Target, a helix-turn-helix domain-containing protein from Paenibacillus: MDIDNMDVKEYRKLVGIRIEELRMKYGLQKNEVAAKLGVVPGNIYNYEVGKASPPPQILVQMAELFHTTVDYLTLKTDDPSPRGETDDIDVEQLVNKVWKYKGVELTEEEKMKVYNLLKNGLDLIK

Starting antibody Fv: VH: QVQLVQSGAEVKKPGASVKVSCRASGYAFRLFSWSWVRQAPGQGLEWMGWILPRLGTTDYSQKLQGRVTMTTDTSTNTVYMELRTLQSDDTAVYYCARGPALVDDPLTNLGLSVWGQGTTVTVSS VL: DVVMTQSPLSLPVTLGQPASISCRSSQSLVDDEGDSLLNWFQQGPGQSPRRLIYKASNRSSGVPDRFSGSGSGTDFTLKISRVEAEDVGVYYCMQSIQSRVTFGGGTKVEIK

Predicted structure:
Amino acid sequence: MDIDNMDVKEYRKLVGIRIEELRMKYGLQKNEVAAKLGVVPGNIYNYEVGKASPPPQILVQMAELFHTTVDYLTLKTDDPSPRGETDDIDVEQLVNKVWKYKGVELTEEEKMKVYNLLKNGLDLIK
Amino acid sequence: QVQLVQSGAEVKKPGASVKVSCRASGYAFRLFSWSWVRQAPGQGLEWMGWILPRLGTTDYSQKLQGRVTMTTDTSTNTVYMELRTLQSDDTAVYYCARGPALVDDPLTNLGLSVWGQGTTVTVSS
Amino acid sequence: DVVMTQSPLSLPVTLGQPASISCRSSQSLVDDEGDSLLNWFQQGPGQSPRRLIYKASNRSSGVPDRFSGSGSGTDFTLKISRVEAEDVGVYYCMQSIQSRVTFGGGTKVEIK
Repeated sequence: MDIDNMDVKEYRKLVGIRIEELRMKYGLQKNEVAAKLGVVPGNIYNYEVGKASPPPQILVQMAELFHTTVDYLTLKTDDPSPRGETDDIDVEQLVNKVWKYKGVELTEEEKMKVYNLLKNGLDLIK
Repeated sequence: QVQLVQSGAEVKKPGASVKVSCRASGYAFRLFSWSWVRQAPGQGLEWMGWILPRLGTTDYSQKLQGRVTMTTDTSTNTVYMELRTLQSDDTAVYYCARGPALVDDPLTNLGLSVWGQGTTVTVSS
Repeated sequence: DVVMTQSPLSLPVTLGQPASISCRSSQSLVDDEGDSLLNWFQQGPGQSPRRLIYKASNRSSGVPDRFSGSGSGTDFTLKISRVEAEDVGVYYCMQSIQSRVTFGGGTKVEIK
């Protein structure tokens, strides 16, 4: 963020743009967002036009509501995706995790047997 | 700190087109407007137009309307300016500059806050 | 379009002496919040422009305090309290009250 060339008023307006775009993405009216956050609709308006900054607890609630991060809302990233959420699975990294089946942890031996079957299958395809 | 890096110098013949690129570092690329400004040798600064990626809107100077097209690629934080039907008086240094997010009525902004290094375009027969 | 008129066109100065550049707009640059949307740029020889002043009187980060802007409405002044060798170049004012920004014609500052 290049704050040397941006005053606080412009920063708040940019944050407000992100809030509005997220609200519109989920098809929510200002009063609906306000109800979910426990604030009045006028607060949502003020946040979106940059007249006020959401306090930290409201930012956390917005991130949860819009399935995003406080970093995205505050212009610290351009990636709106929640931390750690991805559709991609890196098969090689799976071996480093604890595996469970029907609520029971697999032993390292059981995990490696299943991993080797998966790896052998993937190798045949590629 | 935001930096704007432009493509290299171009030499063109009259009637050709040129497309200059400008890649921005930092975040929030799509939320700012981006202007192009040119400067003929020994002359002052001439605003050419702006593009706002967030809304997909542009506005071009009257002089260049119909000959200039500005586009962006938000995946690479890059803005492009294409100038068609080049003539010798289009010889200039072409700069990109970051503009404000609020280009609507009335515009309040901090001007052209960050500038690229410039791209020299020479049009000669 | 808003017409921006600068004077002088050329300003030879002695090192260590003050310099003053005038800019006049054809219409008011005051926005709804009372700010005058007038910008000053410096372009050193062979350099790209850099913003010195925004909203008539606010210095951009990294701009020495010997640079100051003043004025409101239609008449604006850029002052350099003590000219240094690095200050040579062309200075431009620019209105941003409209999205179609316009520049003054420039003032060339040189050391005599």

The site combines a helical stretch of the target, from Lys9 to Glu21, with loops near the N-terminus and around Asp78. Binder residues carry the prefix H: (heavy chain) or L: (light chain), and target residues have none. Numbering is sequential along each chain.

In the starting design, H:Leu31, H:Phe32 and H:Ala101 gather around Leu14, with H:Phe32 also reaching Met6. H:Tyr27 and H:Ala28 meet the Asp78 loop. Salt bridges join H:Arg30 to Glu21, L:Lys55 to Asp7, and both L:Glu33 and L:Asp35 to Lys9.

All structures and outcomes are computed, and none has been checked by experiment. Each mutant is made from and compared with the reference, the best design up to that point.

Mutant 1, H:A28P, is a poorer predicted binder than the starting design. H:Ala28, in CDR-H1, hydrogen-bonds to Asp78 through its backbone. Proline lacks an amide hydrogen and restricts the loop, so it may disrupt that bond, although the mutant cannot be placed reliably on the target.

Mutant 2 carries H:R54L/L:S61T, and predicted binding is much weaker. H:Arg54, in CDR-H2, lies against Ile17, whereas L:Ser61, in CDR-L2, has no stable contact. Losing the long, basic side chain near Glu21 is the likelier cause, but the mutant's pose is uncertain and the replacements are not separated.

With H:A28P/H:A101L, mutant 3, computed binding goes down. H:Ala101, in CDR-H3, touches Leu14 in the reference, and the mutant's model is too uncertain to assign new contacts. The proline is unfavorable by itself, so this result says little about the leucine.

Mutant 4, H:P100V/H:P106G, is a better predicted binder and becomes the reference. Within CDR-H3, H:Pro100 only grazes Glu10, and H:Pro106 has no consistent partner. Neither new residue holds a contact, so direct interactions do not explain the gain. Removing two prolines may let the loop settle differently.

Computed binding falls for mutant 5, H:T108E/L:Y54R. Framework residue L:Tyr54 rests against Asp7, while the arginine instead forms a salt bridge with Glu10. In CDR-H3, H:Glu108 brushes Lys13 where the threonine has no lasting contact. The new charge pair may not repay the lost aromatic packing, though either replacement could be responsible.

Mutant 6, H:N109S/L:D32S, leaves predicted binding essentially unchanged and is not carried forward. These positions, in CDR-H3 and CDR-L1, make no persistent contact with the target before or after, which fits their tolerance of serine.

Mutant 7, H:A28N/H:L102Q/L:S61T, is a poorer predicted binder. H:Asn28 keeps the backbone bond to Asp78, touches Leu75, and hydrogen-bonds to Arg18 and the Leu75 backbone. L:Thr61 turns a marginal contact with Asn5 into a hydrogen bond, and H:Arg98 bonds to the Asp2 backbone. However, the packing of H:Leu102, in CDR-H3, against Lys13 disappears with glutamine. Exposed hydrogen bonds compete with water and may be worth less than that nonpolar contact, but no single replacement is isolated.

For mutant 8, H:R54N/H:L102Y, computed binding drops sharply. Tyrosine preserves the leucine's contact with Lys13, whereas H:Asn54 gives up the arginine's packing against Ile17 and only skims Ile17 and Glu21. L:Lys55 also comes close to the like-charged Lys9. Both mutants that shorten and neutralize H:Arg54 suffer large losses, suggesting that its reach or charge matters, although each carries a second replacement.

Mutant 9, H:Y27T/H:F32W, is a much poorer predicted binder. In CDR-H1, H:Tyr27 spans Lys76, Thr77 and Asp78, while threonine scarcely reaches Asp78. Tryptophan retains the phenylalanine's contacts with Met6 and Leu14, but the binder shifts on the target. The missing ring at one position and the extra bulk at the other could both contribute.

Predicted binding is weaker in mutant 10, H:Y27F/H:A28V/H:R98Q. The binder moves, and H:Phe27 leaves the Asp78 loop for Met1. H:Val28 lies against Leu75, Thr77 and Asp78, while the backbone bond to Asp78 passes to H:Phe29. In CDR-H3, the faint contacts of H:Arg98 with Asp2 and Asn5 give way to a glutamine that touches Met1 and bonds to its backbone. L:Ser61 also meets Asn5. This rearranged interface appears less suitable, but the loss cannot be assigned to one replacement.

Mutant 11 places H:A28P on the current reference, and computed binding goes down. Proline loses the backbone bond to Asp78 and makes only glancing contacts with Arg18, Leu75 and Asp78. A new backbone bond from H:Phe29 to Asp78 and a salt bridge from H:Arg54 to Glu21 apparently do not compensate. This supports a role for a free backbone amide at H:Ala28.

With H:L107Q/H:G111N, mutant 12, predicted binding is stronger, and both CDR-H3 replacements enter the reference. H:Asn111 hydrogen-bonds to Glu10, where glycine offers no side chain. Neither H:Leu107 nor its replacement engages the target steadily. Nearby, H:Val100 now meets Met6, H:Leu102 meets Glu10, and H:Asn109 hydrogen-bonds to Glu10. Amide donors suit this carboxylate, and the loop as a whole may sit more closely.

Mutant 13, H:A101L, is a better predicted binder and becomes the reference. In this background, neither alanine nor leucine maintains a target contact, so the effect seems indirect. H:Val100 gains packing against Leu14 while H:Asn109 loses its bond to Glu10, suggesting that the larger residue nudges CDR-H3 toward the hydrophobic patch. In mutant 3, the accompanying proline or the different loop sequence may have hidden this benefit.

Computed binding goes up for mutant 14, H:S33A/H:D104N/L:E33D, which becomes the reference. In CDR-L1, the shorter L:Asp33 keeps the salt bridge to Lys9 without the glutamate's packing. In CDR-H3, H:Asp104 grazes Lys9 and Lys13, and asparagine grazes only Lys9. Neither H:Ser33 nor alanine, in CDR-H1, has a regular target partner. These small differences do not account for the gain.

In mutant 15, H:F32L, predicted binding is much weaker. The phenylalanine ring lies against both Met6 and Leu14, while leucine hardly reaches either. The H:Arg98 salt bridge to Asp4, the H:Leu102 contact with Lys9 and the H:Ser113 bond to the Asn5 backbone are also lost, and L:Lys55 approaches Lys9. Contacts gained between H:Val2 and Asp2 and between H:Asn111 and Glu10 do not make up the difference. Hydrophobicity alone seems insufficient here without the ring's size and shape.

The best design overall is mutant 14, a much better predicted binder than the start. It carries H:S33A/H:P100V/H:A101L/H:D104N/H:P106G/H:L107Q/H:G111N/L:E33D.

Final sequences: VH: QVQLVQSGAEVKKPGASVKVSCRASGYAFRLFAWSWVRQAPGQGLEWMGWILPRLGTTDYSQKLQGRVTMTTDTSTNTVYMELRTLQSDDTAVYYCARGVLLVNDGQTNLNLSVWGQGTTVTVSS VL: DVVMTQSPLSLPVTLGQPASISCRSSQSLVDDDGDSLLNWFQQGPGQSPRRLIYKASNRSSGVPDRFSGSGSGTDFTLKISRVEAEDVGVYYCMQSIQSRVTFGGGTKVEIK

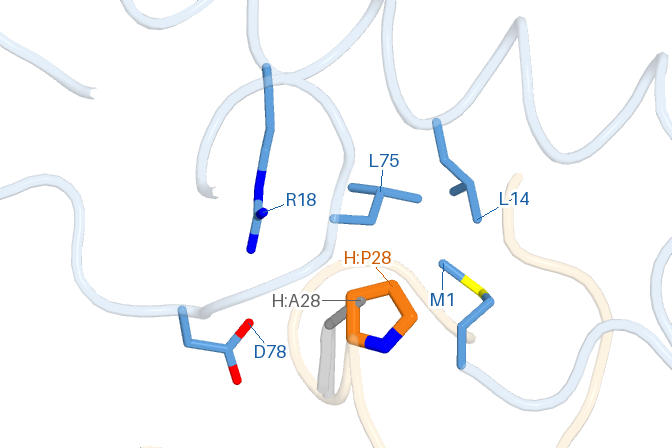
H:A28P is overlaid on the earlier pose near Arg18, Leu75 and Asp78, with the old side chain gray, the new one orange and target residues blue. Only one of the repeated predictions is pictured each time, with dashes for its possible hydrogen bonds; the text follows the consensus of the predictions, so the two can differ.



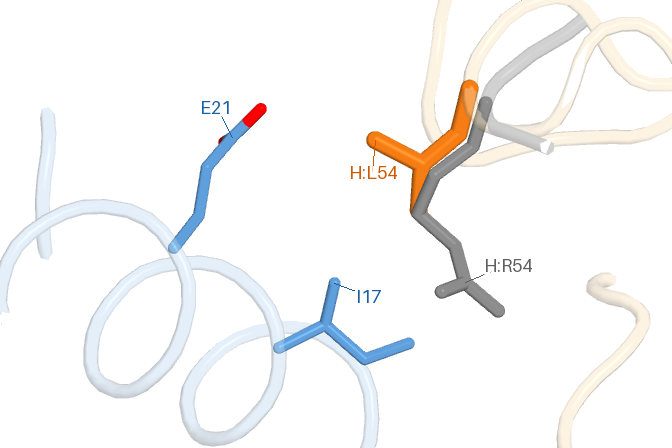
H:R54L is shown with Ile17 and Glu21.



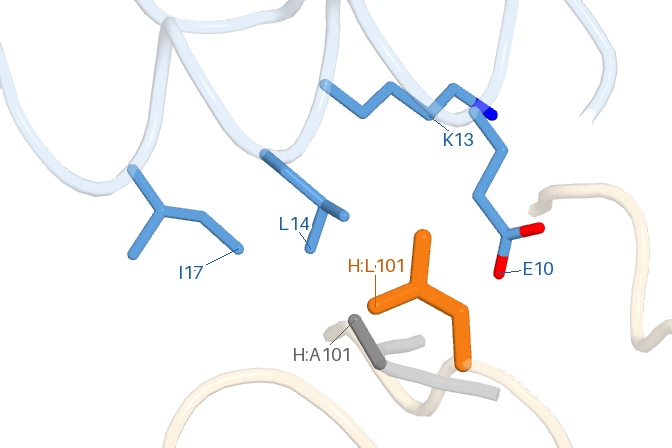
H:A101L is overlaid on the earlier pose beside Glu10, Lys13, Leu14 and Ile17.



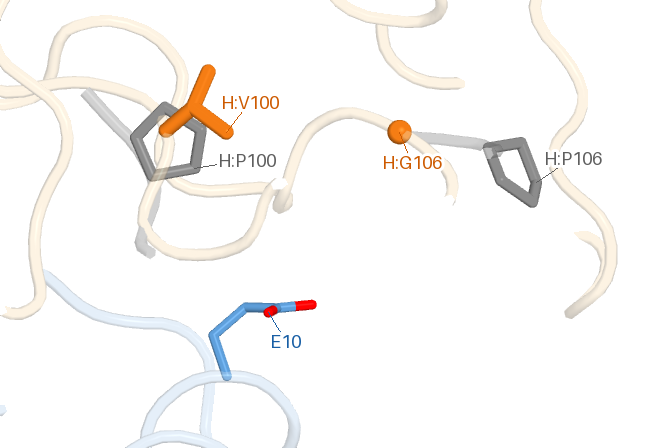
H:P100V/H:P106G is shown with Glu10.



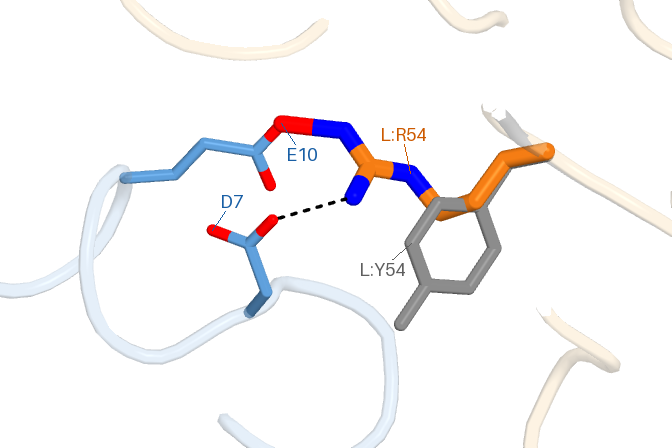
L:Y54R appears in the mutant's pose with Asp7 and Glu10.



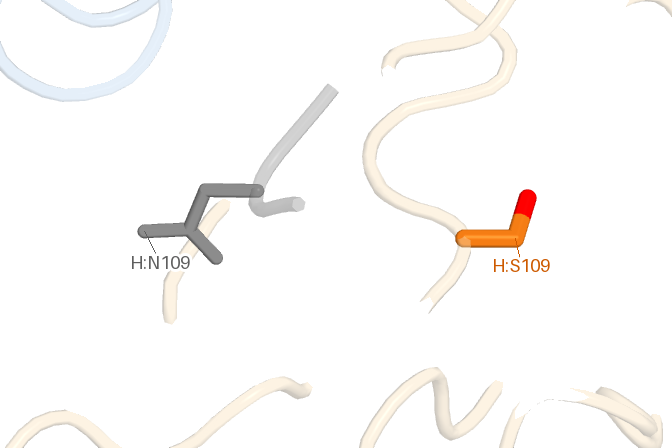
H:N109S is shown with no target residue near enough to draw.



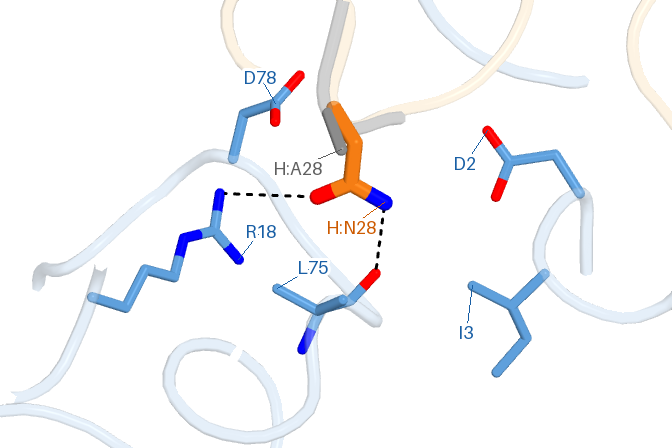
H:A28N appears in the mutant's pose near Arg18, Leu75 and Asp78.



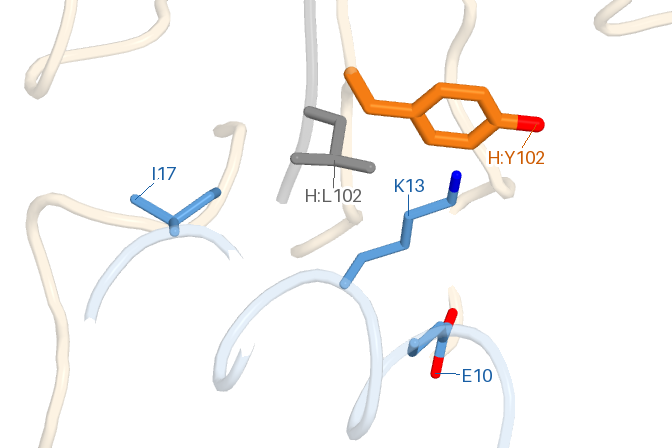
H:L102Y is shown with Glu10, Lys13 and Ile17.



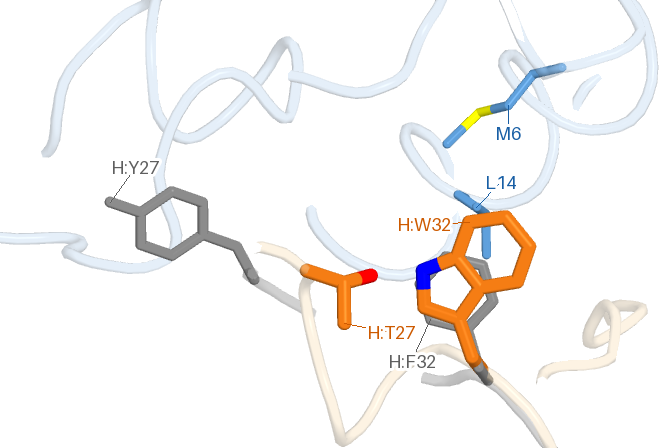
H:Y27T/H:F32W appears in the mutant's pose with Met6 and Leu14.



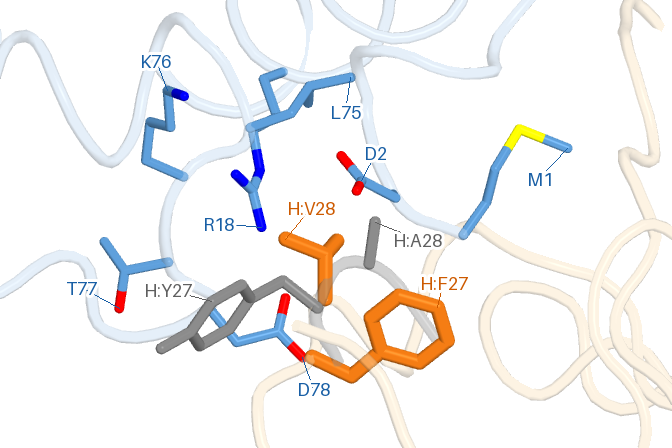
H:Y27F/H:A28V is shown with Met1 and the stretch from Leu75 to Asp78.



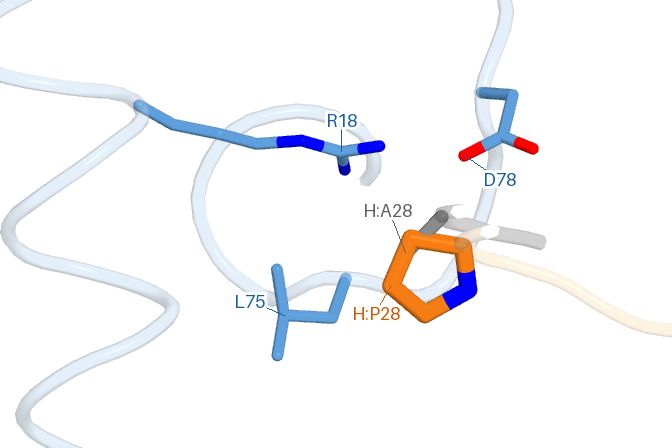
H:A28P appears in the mutant's pose with Arg18, Leu75 and Asp78.



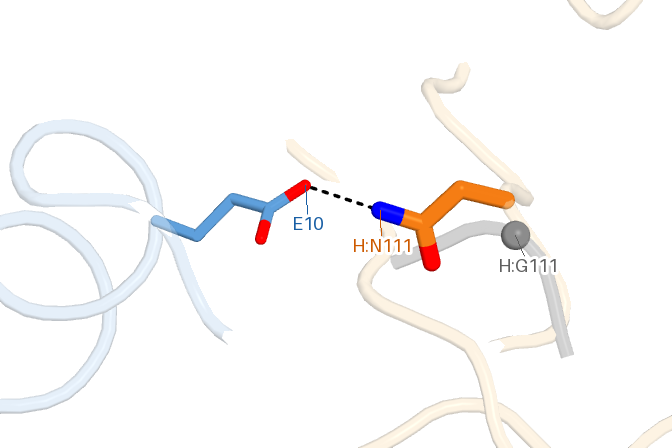
H:G111N is shown beside Glu10.



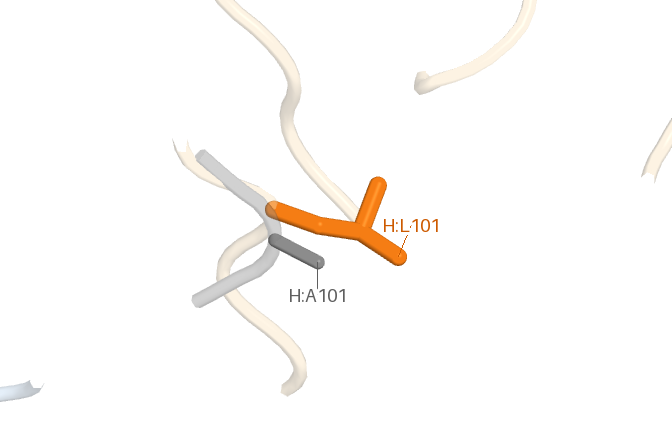
H:A101L is shown with no target residue within drawing range.



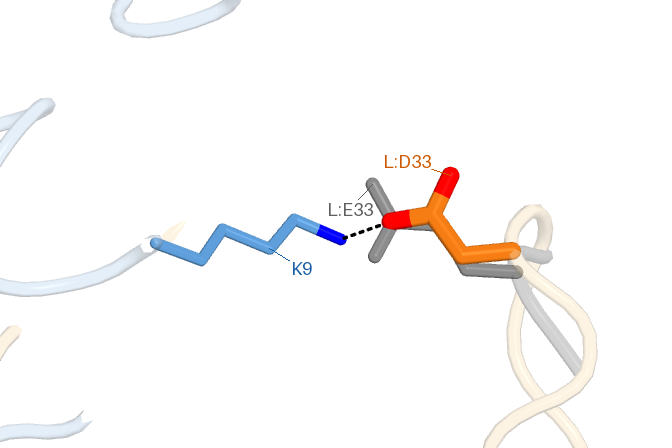
L:E33D is shown beside Lys9.



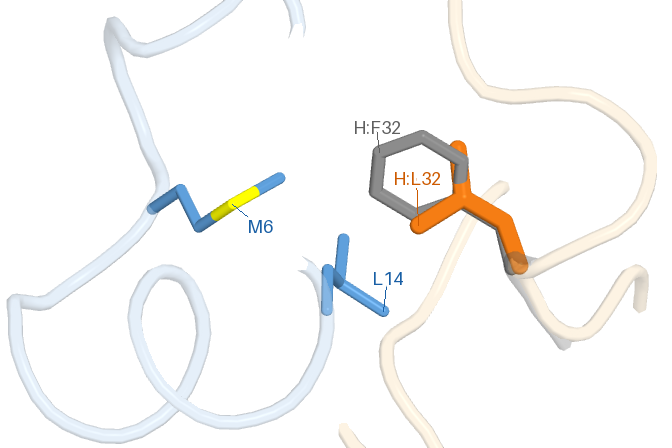
H:F32L is shown with Met6 and Leu14.



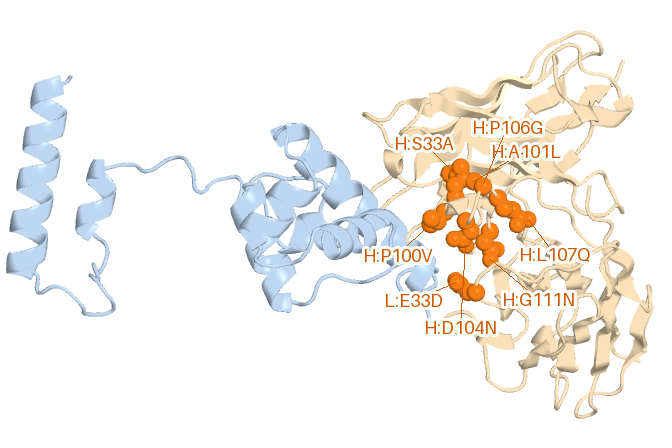
The final complex shows the target in pale blue, the binder in pale orange and side chains that differ from the start as orange spheres.

Against this target, the predictions favor a nonpolar center over Met6 and Leu14, built from H:Phe32, H:Leu31 and H:Val100, with H:Leu102 along Lys9, Glu10 and Lys13. They favor tyrosine at H:Tyr27 and an available backbone amide at H:Ala28 for the Asp78 loop, and the long H:Arg54 side chain beside Ile17. Complementary charges surround this center in the model: H:Arg30 pairs with Glu21, H:Arg98 with Asp4, L:Arg51 with Asp2, L:Lys55 with Asp7, and L:Asp31 and L:Asp33 with Lys9. L:Tyr54, H:Ser113 and H:Val114 add packing against the N-terminal loop. CDR-H3 offers room for predicted gains, even at positions without direct contacts.

The clearest replacements to avoid are proline for H:Ala28 and leucine for H:Phe32. Combined mutants also argue, less directly, against shortening H:Arg54, replacing H:Tyr27, or trading established packing for extra polar contacts.